# Varying a minibinder against a Reichenbachiella phosphatase

Target, a phosphatase from Reichenbachiella (possibly a single domain): MNPLFSGECEAILFDMDGVIIDSEPICREVVDEMLHERGVAITADIHNTYVGQKTSVMWKDFILRFAWQEDYRSLTEESDHRYLTYIEERSLAPIAGILDLLEHFQSLHKKMIVASSATGYNIRLVLDKFGISKYFTGYVSSDEVKQAKPNPDIFLLAAERLGLKAHQCVVIEDSHNGILAAQAAGMQSIGYQNVNSGKQDLSQATVVVNALYEIKDIVC

Starting binder, 65 residues: MTAELQKAIFDILQFLSPDEKEKALNALFAAQEKRKAAGNDDFDLDLFLDYLASGVTDDDRYYGR

Predicted complex (target, then binder):
Amino acid sequence: MNPLFSGECEAILFDMDGVIIDSEPICREVVDEMLHERGVAITADIHNTYVGQKTSVMWKDFILRFAWQEDYRSLTEESDHRYLTYIEERSLAPIAGILDLLEHFQSLHKKMIVASSATGYNIRLVLDKFGISKYFTGYVSSDEVKQAKPNPDIFLLAAERLGLKAHQCVVIEDSHNGILAAQAAGMQSIGYQNVNSGKQDLSQATVVVNALYEIKDIVC
Amino acid sequence: MTAELQKAIFDILQFLSPDEKEKALNALFAAQEKRKAAGNDDFDLDLFLDYLASGVTDDDRYYGR
Repeated sequence: MNPLFSGECEAILFDMDGVIIDSEPICREVVDEMLHERGVAITADIHNTYVGQKTSVMWKDFILRFAWQEDYRSLTEESDHRYLTYIEERSLAPIAGILDLLEHFQSLHKKMIVASSATGYNIRLVLDKFGISKYFTGYVSSDEVKQAKPNPDIFLLAAERLGLKAHQCVVIEDSHNGILAAQAAGMQSIGYQNVNSGKQDLSQATVVVNALYEIKDIVC
Repeated sequence: MTAELQKAIFDILQFLSPDEKEKALNALFAAQEKRKAAGNDDFDLDLFLDYLASGVTDDDRYYGR
């Protein structure tokens, strides 16, 4: 069965990081900057070990690695701040294909909502930065759910806000946990293979694509 | 906790899976915080193991998010 081609798809639920904004390179730049200020550097291979892990866990690991006396909460807060500042101040484009895809779904009268593990502030900043808030009914942030992906709560709440059932929604995700969350919500999913997201197991997605442009041919 | 012990613990933790390492780091830092609040700077193995068993966590962003 291929439910993505059914006439029942009424909405697209977008993950943000790794789908709308290519956030991994920005985070690496922030982390490298903070490490450089402390007289140290790490390799790309070491960065890769932290992809998919919590930022606080990375800073705890660095505190041990470099025998630092800093508070990991202060380091996490500073890196989060610098990350958001980089988004505000730099010339950035959304991931290739997103703008074209948003126009495509709008032309098909699909409802669209962001469902992201980011904070509400982060989501608003990104959508305003790219000038794409107008395409979305709204968003669901990590602030609004008790359990993170792979739990389905964020996608179920997104569907509820649109007044839709799970079978009427299609999720676009780049992460293993996001695909599992969509599956647990009873929703079809498109796994976007983002080269910057590390090794993500997208095998449980309904369809896997290597470029966002491909999605126009899948959801009509 | 001494710098020597920090480095030794770091070396041991690198043998763990990502999930095991996260749990160990969370337990370690929670135990150290409690020891410091009680006026101690030493490593408390029993407290670390207690926190490891209970599965303490933090809410925060993932790397690259």

The site centred on a target helix carrying K60, D61, I63 and L64. The binder's first two helices lay against it, while its C-terminal loop reached toward target Q53, K54 and S56. All structures and outcomes here were computed, not measured. The starting design served as the first lead.

## F10M, L13V and L25H

Binder F10 packed against target D61, L64 and R65, and binder L25 against target K60, D61 and L64. Binder L13 only grazed L64.

The variant ranked far worse, with no reliable pose. A polar histidine may fit poorly beside target L64, but the changes could not be separated.

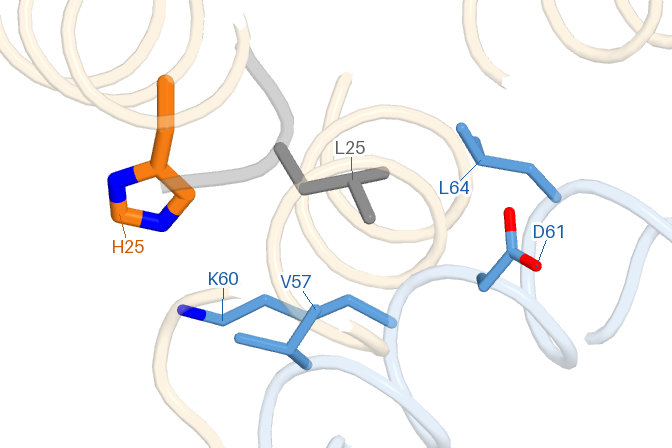
L25H laid onto the earlier pose near target V57, K60, D61 and L64, with the old side chain gray, the new one orange and target residues blue. In every panel, a dashed line is a polar contact in that particular model; some don't hold up in repeat predictions, and the text doesn't count them.

## A3S, F10M and L13A

Alongside F10, this variant changed binder A3 and L13, which brushed target A67 and L64 respectively.

It underperformed badly in silico. M10 kept only target L64, and binder Q6 lost its hydrogen bonds to the backbone of target I63 and W68. Reduced packing may have loosened the first helix.

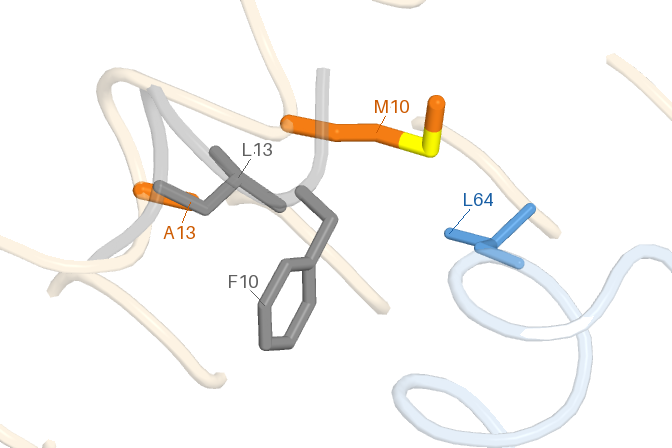
F10M and L13A near target L64, with the old binder laid onto the new pose.

## Y62D

In the binder's loop, Y62 rested against target Q53 and K54.

The variant outperformed the starting design in silico and became the current lead. D62 packed against target K54 and T55 and hydrogen-bonded to both the backbone and side chain of S56, while binder Y63 gained contact with target A118. A short carboxylate accepts hydrogen bonds well and probably anchored the loop.

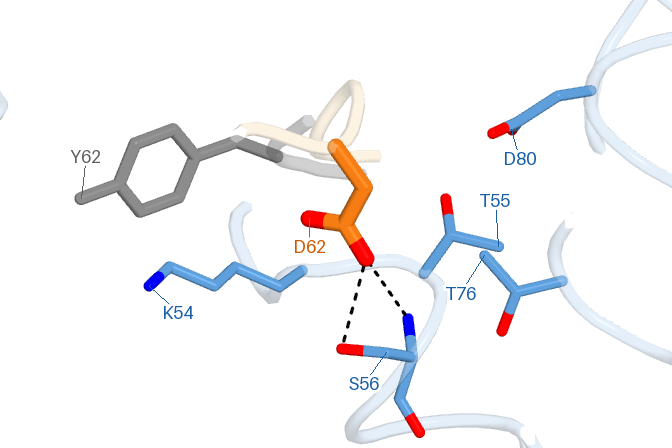
Y62D among target K54, T55, S56, T76 and D80, with the old binder laid onto the new pose.

## A3M, F10D and F29D

Binder A3 was peripheral, F10 lay over target D61, L64 and R65, and F29 covered target K60, I63, L64 and Y72.

The ranking was far worse, and no dependable pose emerged. The aspartates probably removed nonpolar packing and placed charge where shedding water is costly.

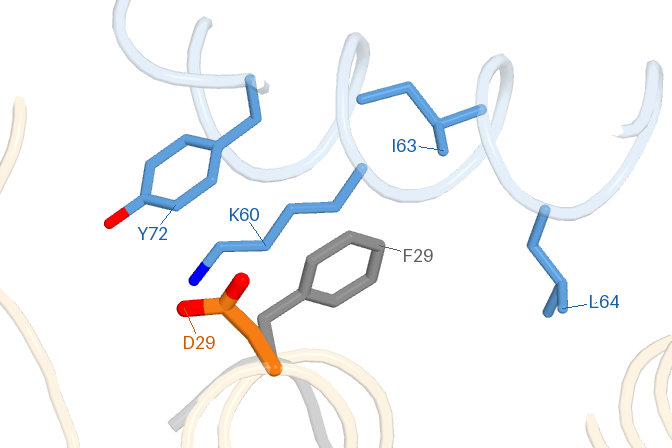
F29D beside target K60, I63, L64 and Y72.

## A3E, K21R and R65H

Binder A3 skimmed target A67, and binder K21 formed a salt bridge with target D61. In the current lead, binder R65 paired with target E24, hydrogen-bonded to H47 and Q53, and packed against Y50 and M58.

This variant ranked worse. E3 touched target A67 and R21 kept the salt bridge, but H65 made no lasting contact, and binder D62 lost a hydrogen bond to target S56. Losing arginine's reach and charge was the likeliest cause, though it was not tested alone.

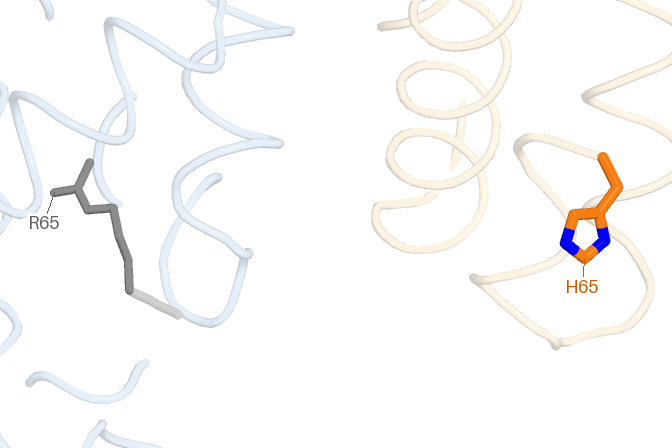
R65H, with the old binder laid onto the new pose and no target residue near enough to draw.

## F10Y

This change added a hydroxyl to the binder ring that packed against target D61, L64 and R65.

The variant ranked about level with the current lead, which was retained. Y10 preserved the packing and added a hydrogen bond to target R65. An exposed bond may gain little over one made with water.

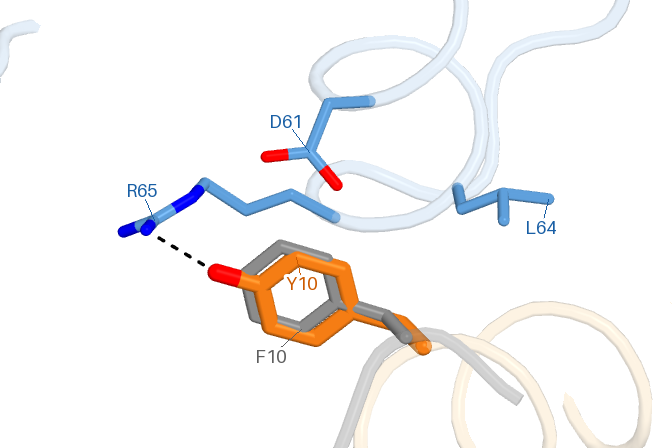
F10Y beside target D61, L64 and R65.

## P18F, L25Y and F29Q

Binder P18 hardly reached target Q53, whereas binder L25 and F29 both packed against target K60 and L64.

The combination underperformed by a wide margin in silico and gave no trustworthy pose. Tyrosine may have crowded position 25 while glutamine took nonpolar surface from position 29.

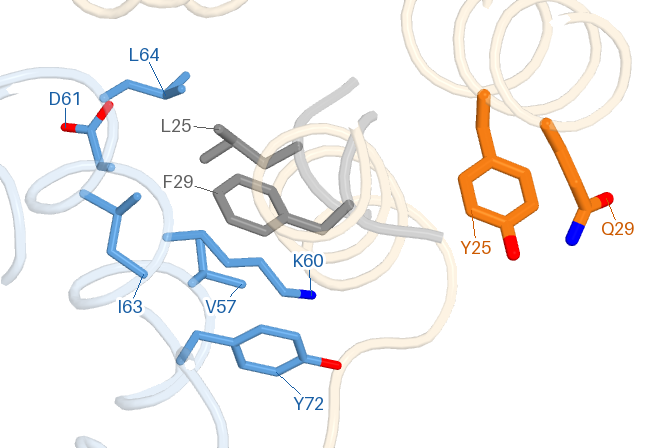
F29Q and L25Y laid onto the earlier pose near target V57, K60, D61, I63, L64 and Y72.

## L47A, D58E and D60V

Binder L47 had no persistent target contact, and binder D60 only skirted target K54 and Y72. Binder D58 formed a salt bridge with target K60 and hydrogen bonds with S56 and Y72.

The result ranked worse. None of the new residues engaged the target steadily, and binder F29 lost contact with target L64. Glutamate kept the charge but may have been too long for aspartate's network.

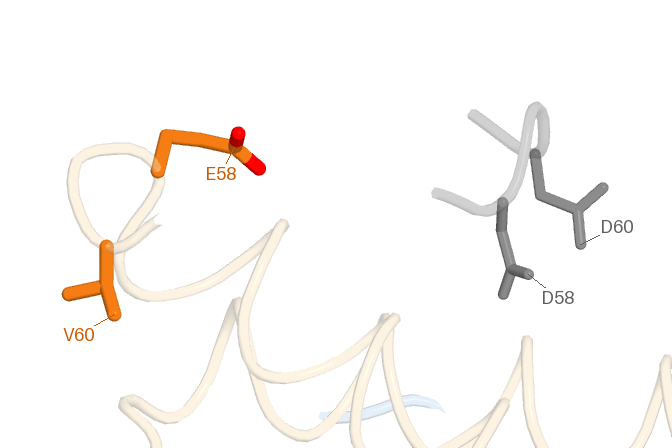
D58E and D60V, with the old binder laid onto the new pose and no target residue within drawing range.

## I9A, F10H and F29W

Binder I9 lightly touched target L64, against which binder F10 and F29 both packed.

The variant ranked far worse, and its pose shifted. H10 hydrogen-bonded to target D61, but W29 missed L64. Binder D58 lost its salt bridge, and D62 its bond to the backbone of target S56. The larger ring may have displaced the binder, although no change was isolated.

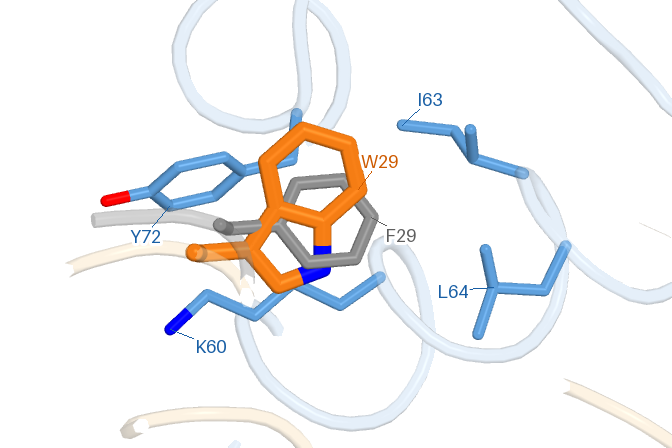
F29W beside target K60, I63, L64 and Y72.

## D62T

Binder D62 packed against target K54 and T55 and hydrogen-bonded to S56.

Threonine underperformed aspartate in silico. The pose moved, T62 touched only target G52, and binder Y63 left target A118. Like the original tyrosine, threonine made no bonds to S56, suggesting that the carboxylate mattered beyond its small size.

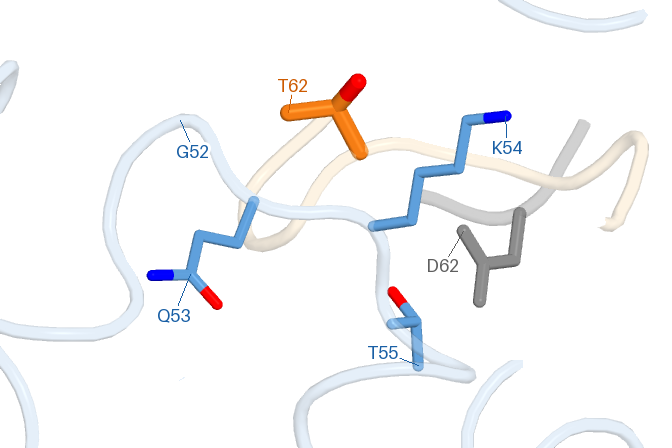
D62T near target G52, Q53, K54 and T55, with the old binder laid onto the new pose.

## R61P

In the current lead, binder R61 hydrogen-bonded to the backbone of target S142.

The ranking was essentially unchanged, so the lead stayed. P61 only brushed target D80, while binder D60 gained a hydrogen bond to target Y72 and a salt bridge with R73. These may have offset the loss, or the arginine may have contributed little.

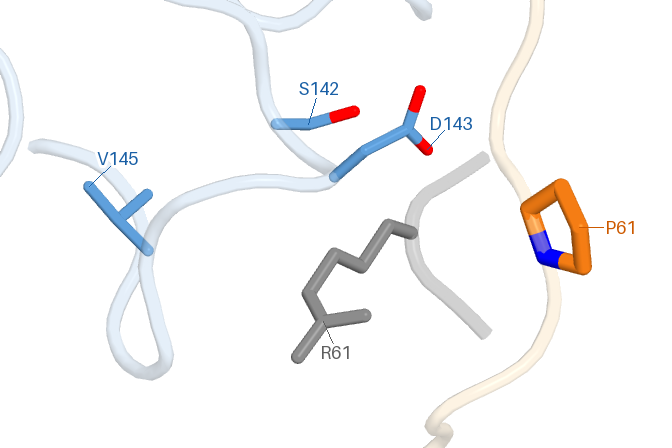
R61P near target S142, D143 and V145.

## F10A, L28I and F29Y

Binder F10, L28 and F29 all packed against target L64, with F10 also reaching D61 and F29 reaching I63.

This set ranked worse, with a shifted pose. A10 lost target D61, I28 scarcely met L64, and Y29 hydrogen-bonded to the K60 backbone but left I63 and L64. Binder D58 and D62 also lost polar contacts. The new bond apparently could not make up for these losses.

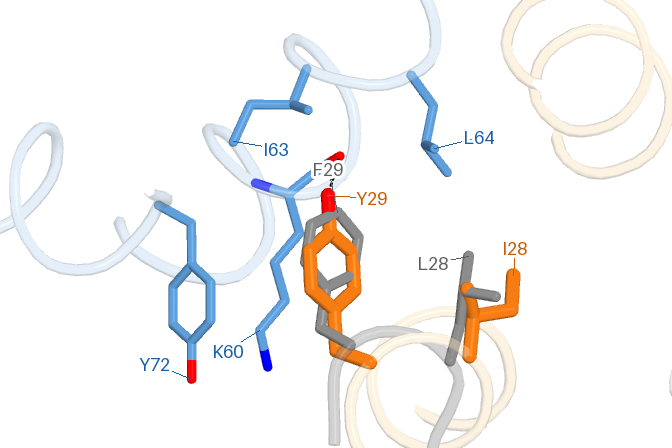
F29Y and L28I near target K60, I63, L64 and Y72.

## E33D, S54A and G64D

Binder E33 formed a salt bridge with target R73, binder S54 had no stable target contact, and binder G64 grazed target Q53, K54 and T55.

Together the changes outperformed the current lead in silico and were carried forward with Y62D. D33 kept the salt bridge, A54 still made no steady contact, and binder K7 gained packing against target A67. D64 touched the target only lightly, though its charge might suit nearby target K54. The contacts did not clearly explain the gain, and no single change could be credited.

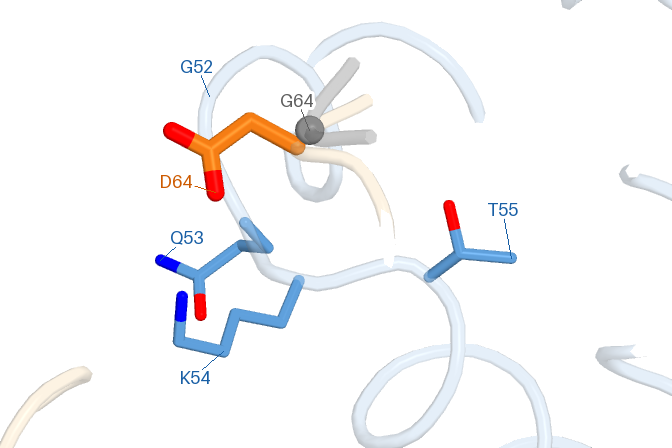
G64D near target G52, Q53, K54 and T55.

## F10A, L25A and F29V

These changes shrank binder F10, L25 and F29, which surrounded target L64 and also covered K60 and D61.

The variant ranked far below the new lead and had no credible pose. The smaller side chains probably left too little nonpolar surface to seat the helices.

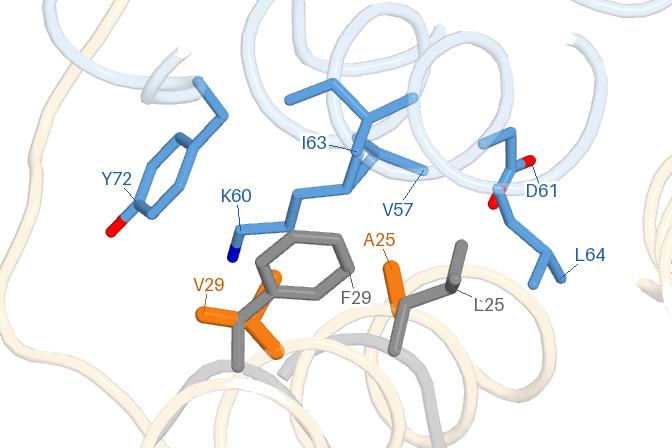
L25A and F29V near target V57, K60, D61, I63, L64 and Y72.

## R61Q

Binder R61 now formed a salt bridge with target D143.

Glutamine ranked about the same and was not adopted. It made only glancing contact with target T119 and D143. As with proline, the result suggested that this arginine, whose partner varied between models, was dispensable.

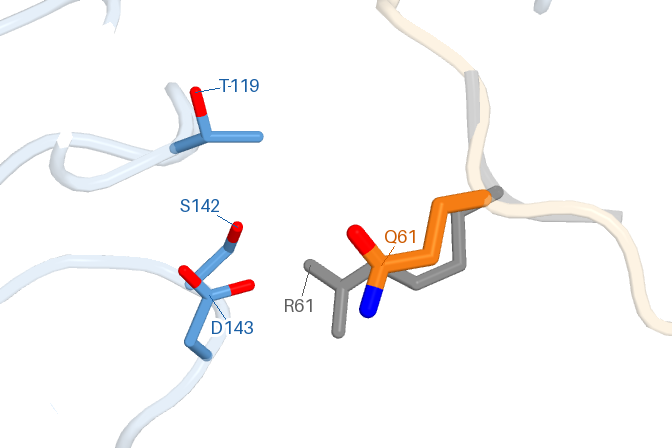
R61Q near target T119, S142 and D143.

## L28I

Binder L28 packed against target L64 alone.

The single change ranked far worse. I28 hardly reached L64, and binder D58 lost its hydrogen bond to target Y72, although binder Y63 gained one to target T119. Isoleucine branches nearer the backbone, which probably spoiled the fit. The contacts did not explain why the drop exceeded that of the earlier combination containing L28I, made on a different lead.

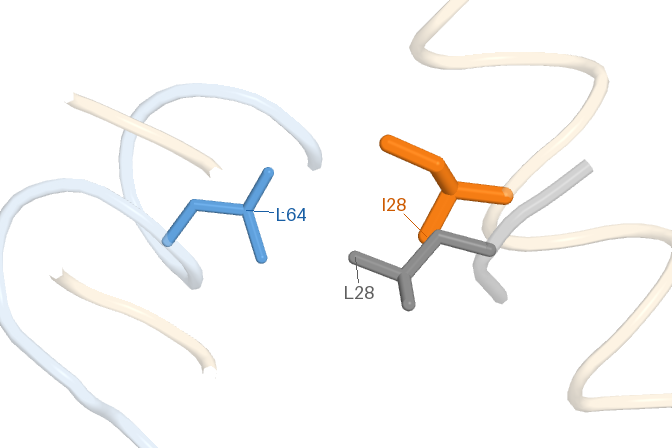
L28I beside target L64.

## What the target favors in a binder

The best design carried E33D, S54A, Y62D and G64D. It ranked far better than the start and had a confidently predicted interface.

Final sequence: MTAELQKAIFDILQFLSPDEKEKALNALFAAQDKRKAAGNDDFDLDLFLDYLAAGVTDDDRDYDR

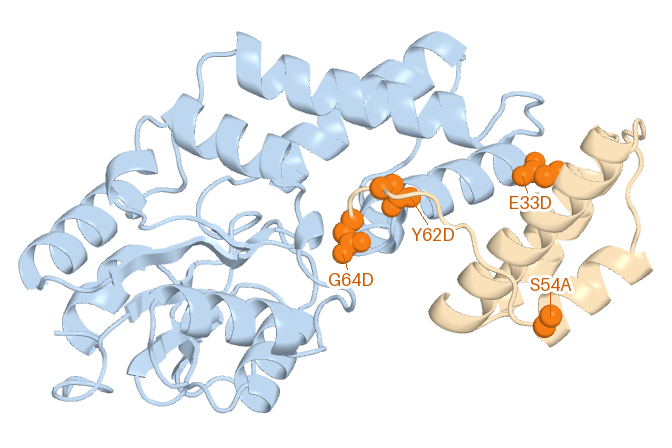
The final complex, with the target pale blue, the binder pale orange and the side chains that differ from the start as orange spheres.

The predictions favor a close nonpolar fit around target L64, supplied by binder F10, L25, L28 and F29. Position 10 accepted tyrosine, while position 28 preferred leucine to isoleucine. Variants that shrank this cluster, charged it or enlarged positions 25 or 29 all ranked lower, though each carried several changes.

Around that core, the models favor aspartate at binder 62 for target S56, the best-supported gain. They also support keeping binder D58 for target K60 and Y72, and binder R65 for target E24 and H47, on evidence from combined changes. Binder Q6, K21 and an acid at 33 supplied further polar contacts, while position 61 was permissive. The predictions argue against trading the packing on target L64, or the loop's hold on S56, for a new hydrogen bond elsewhere.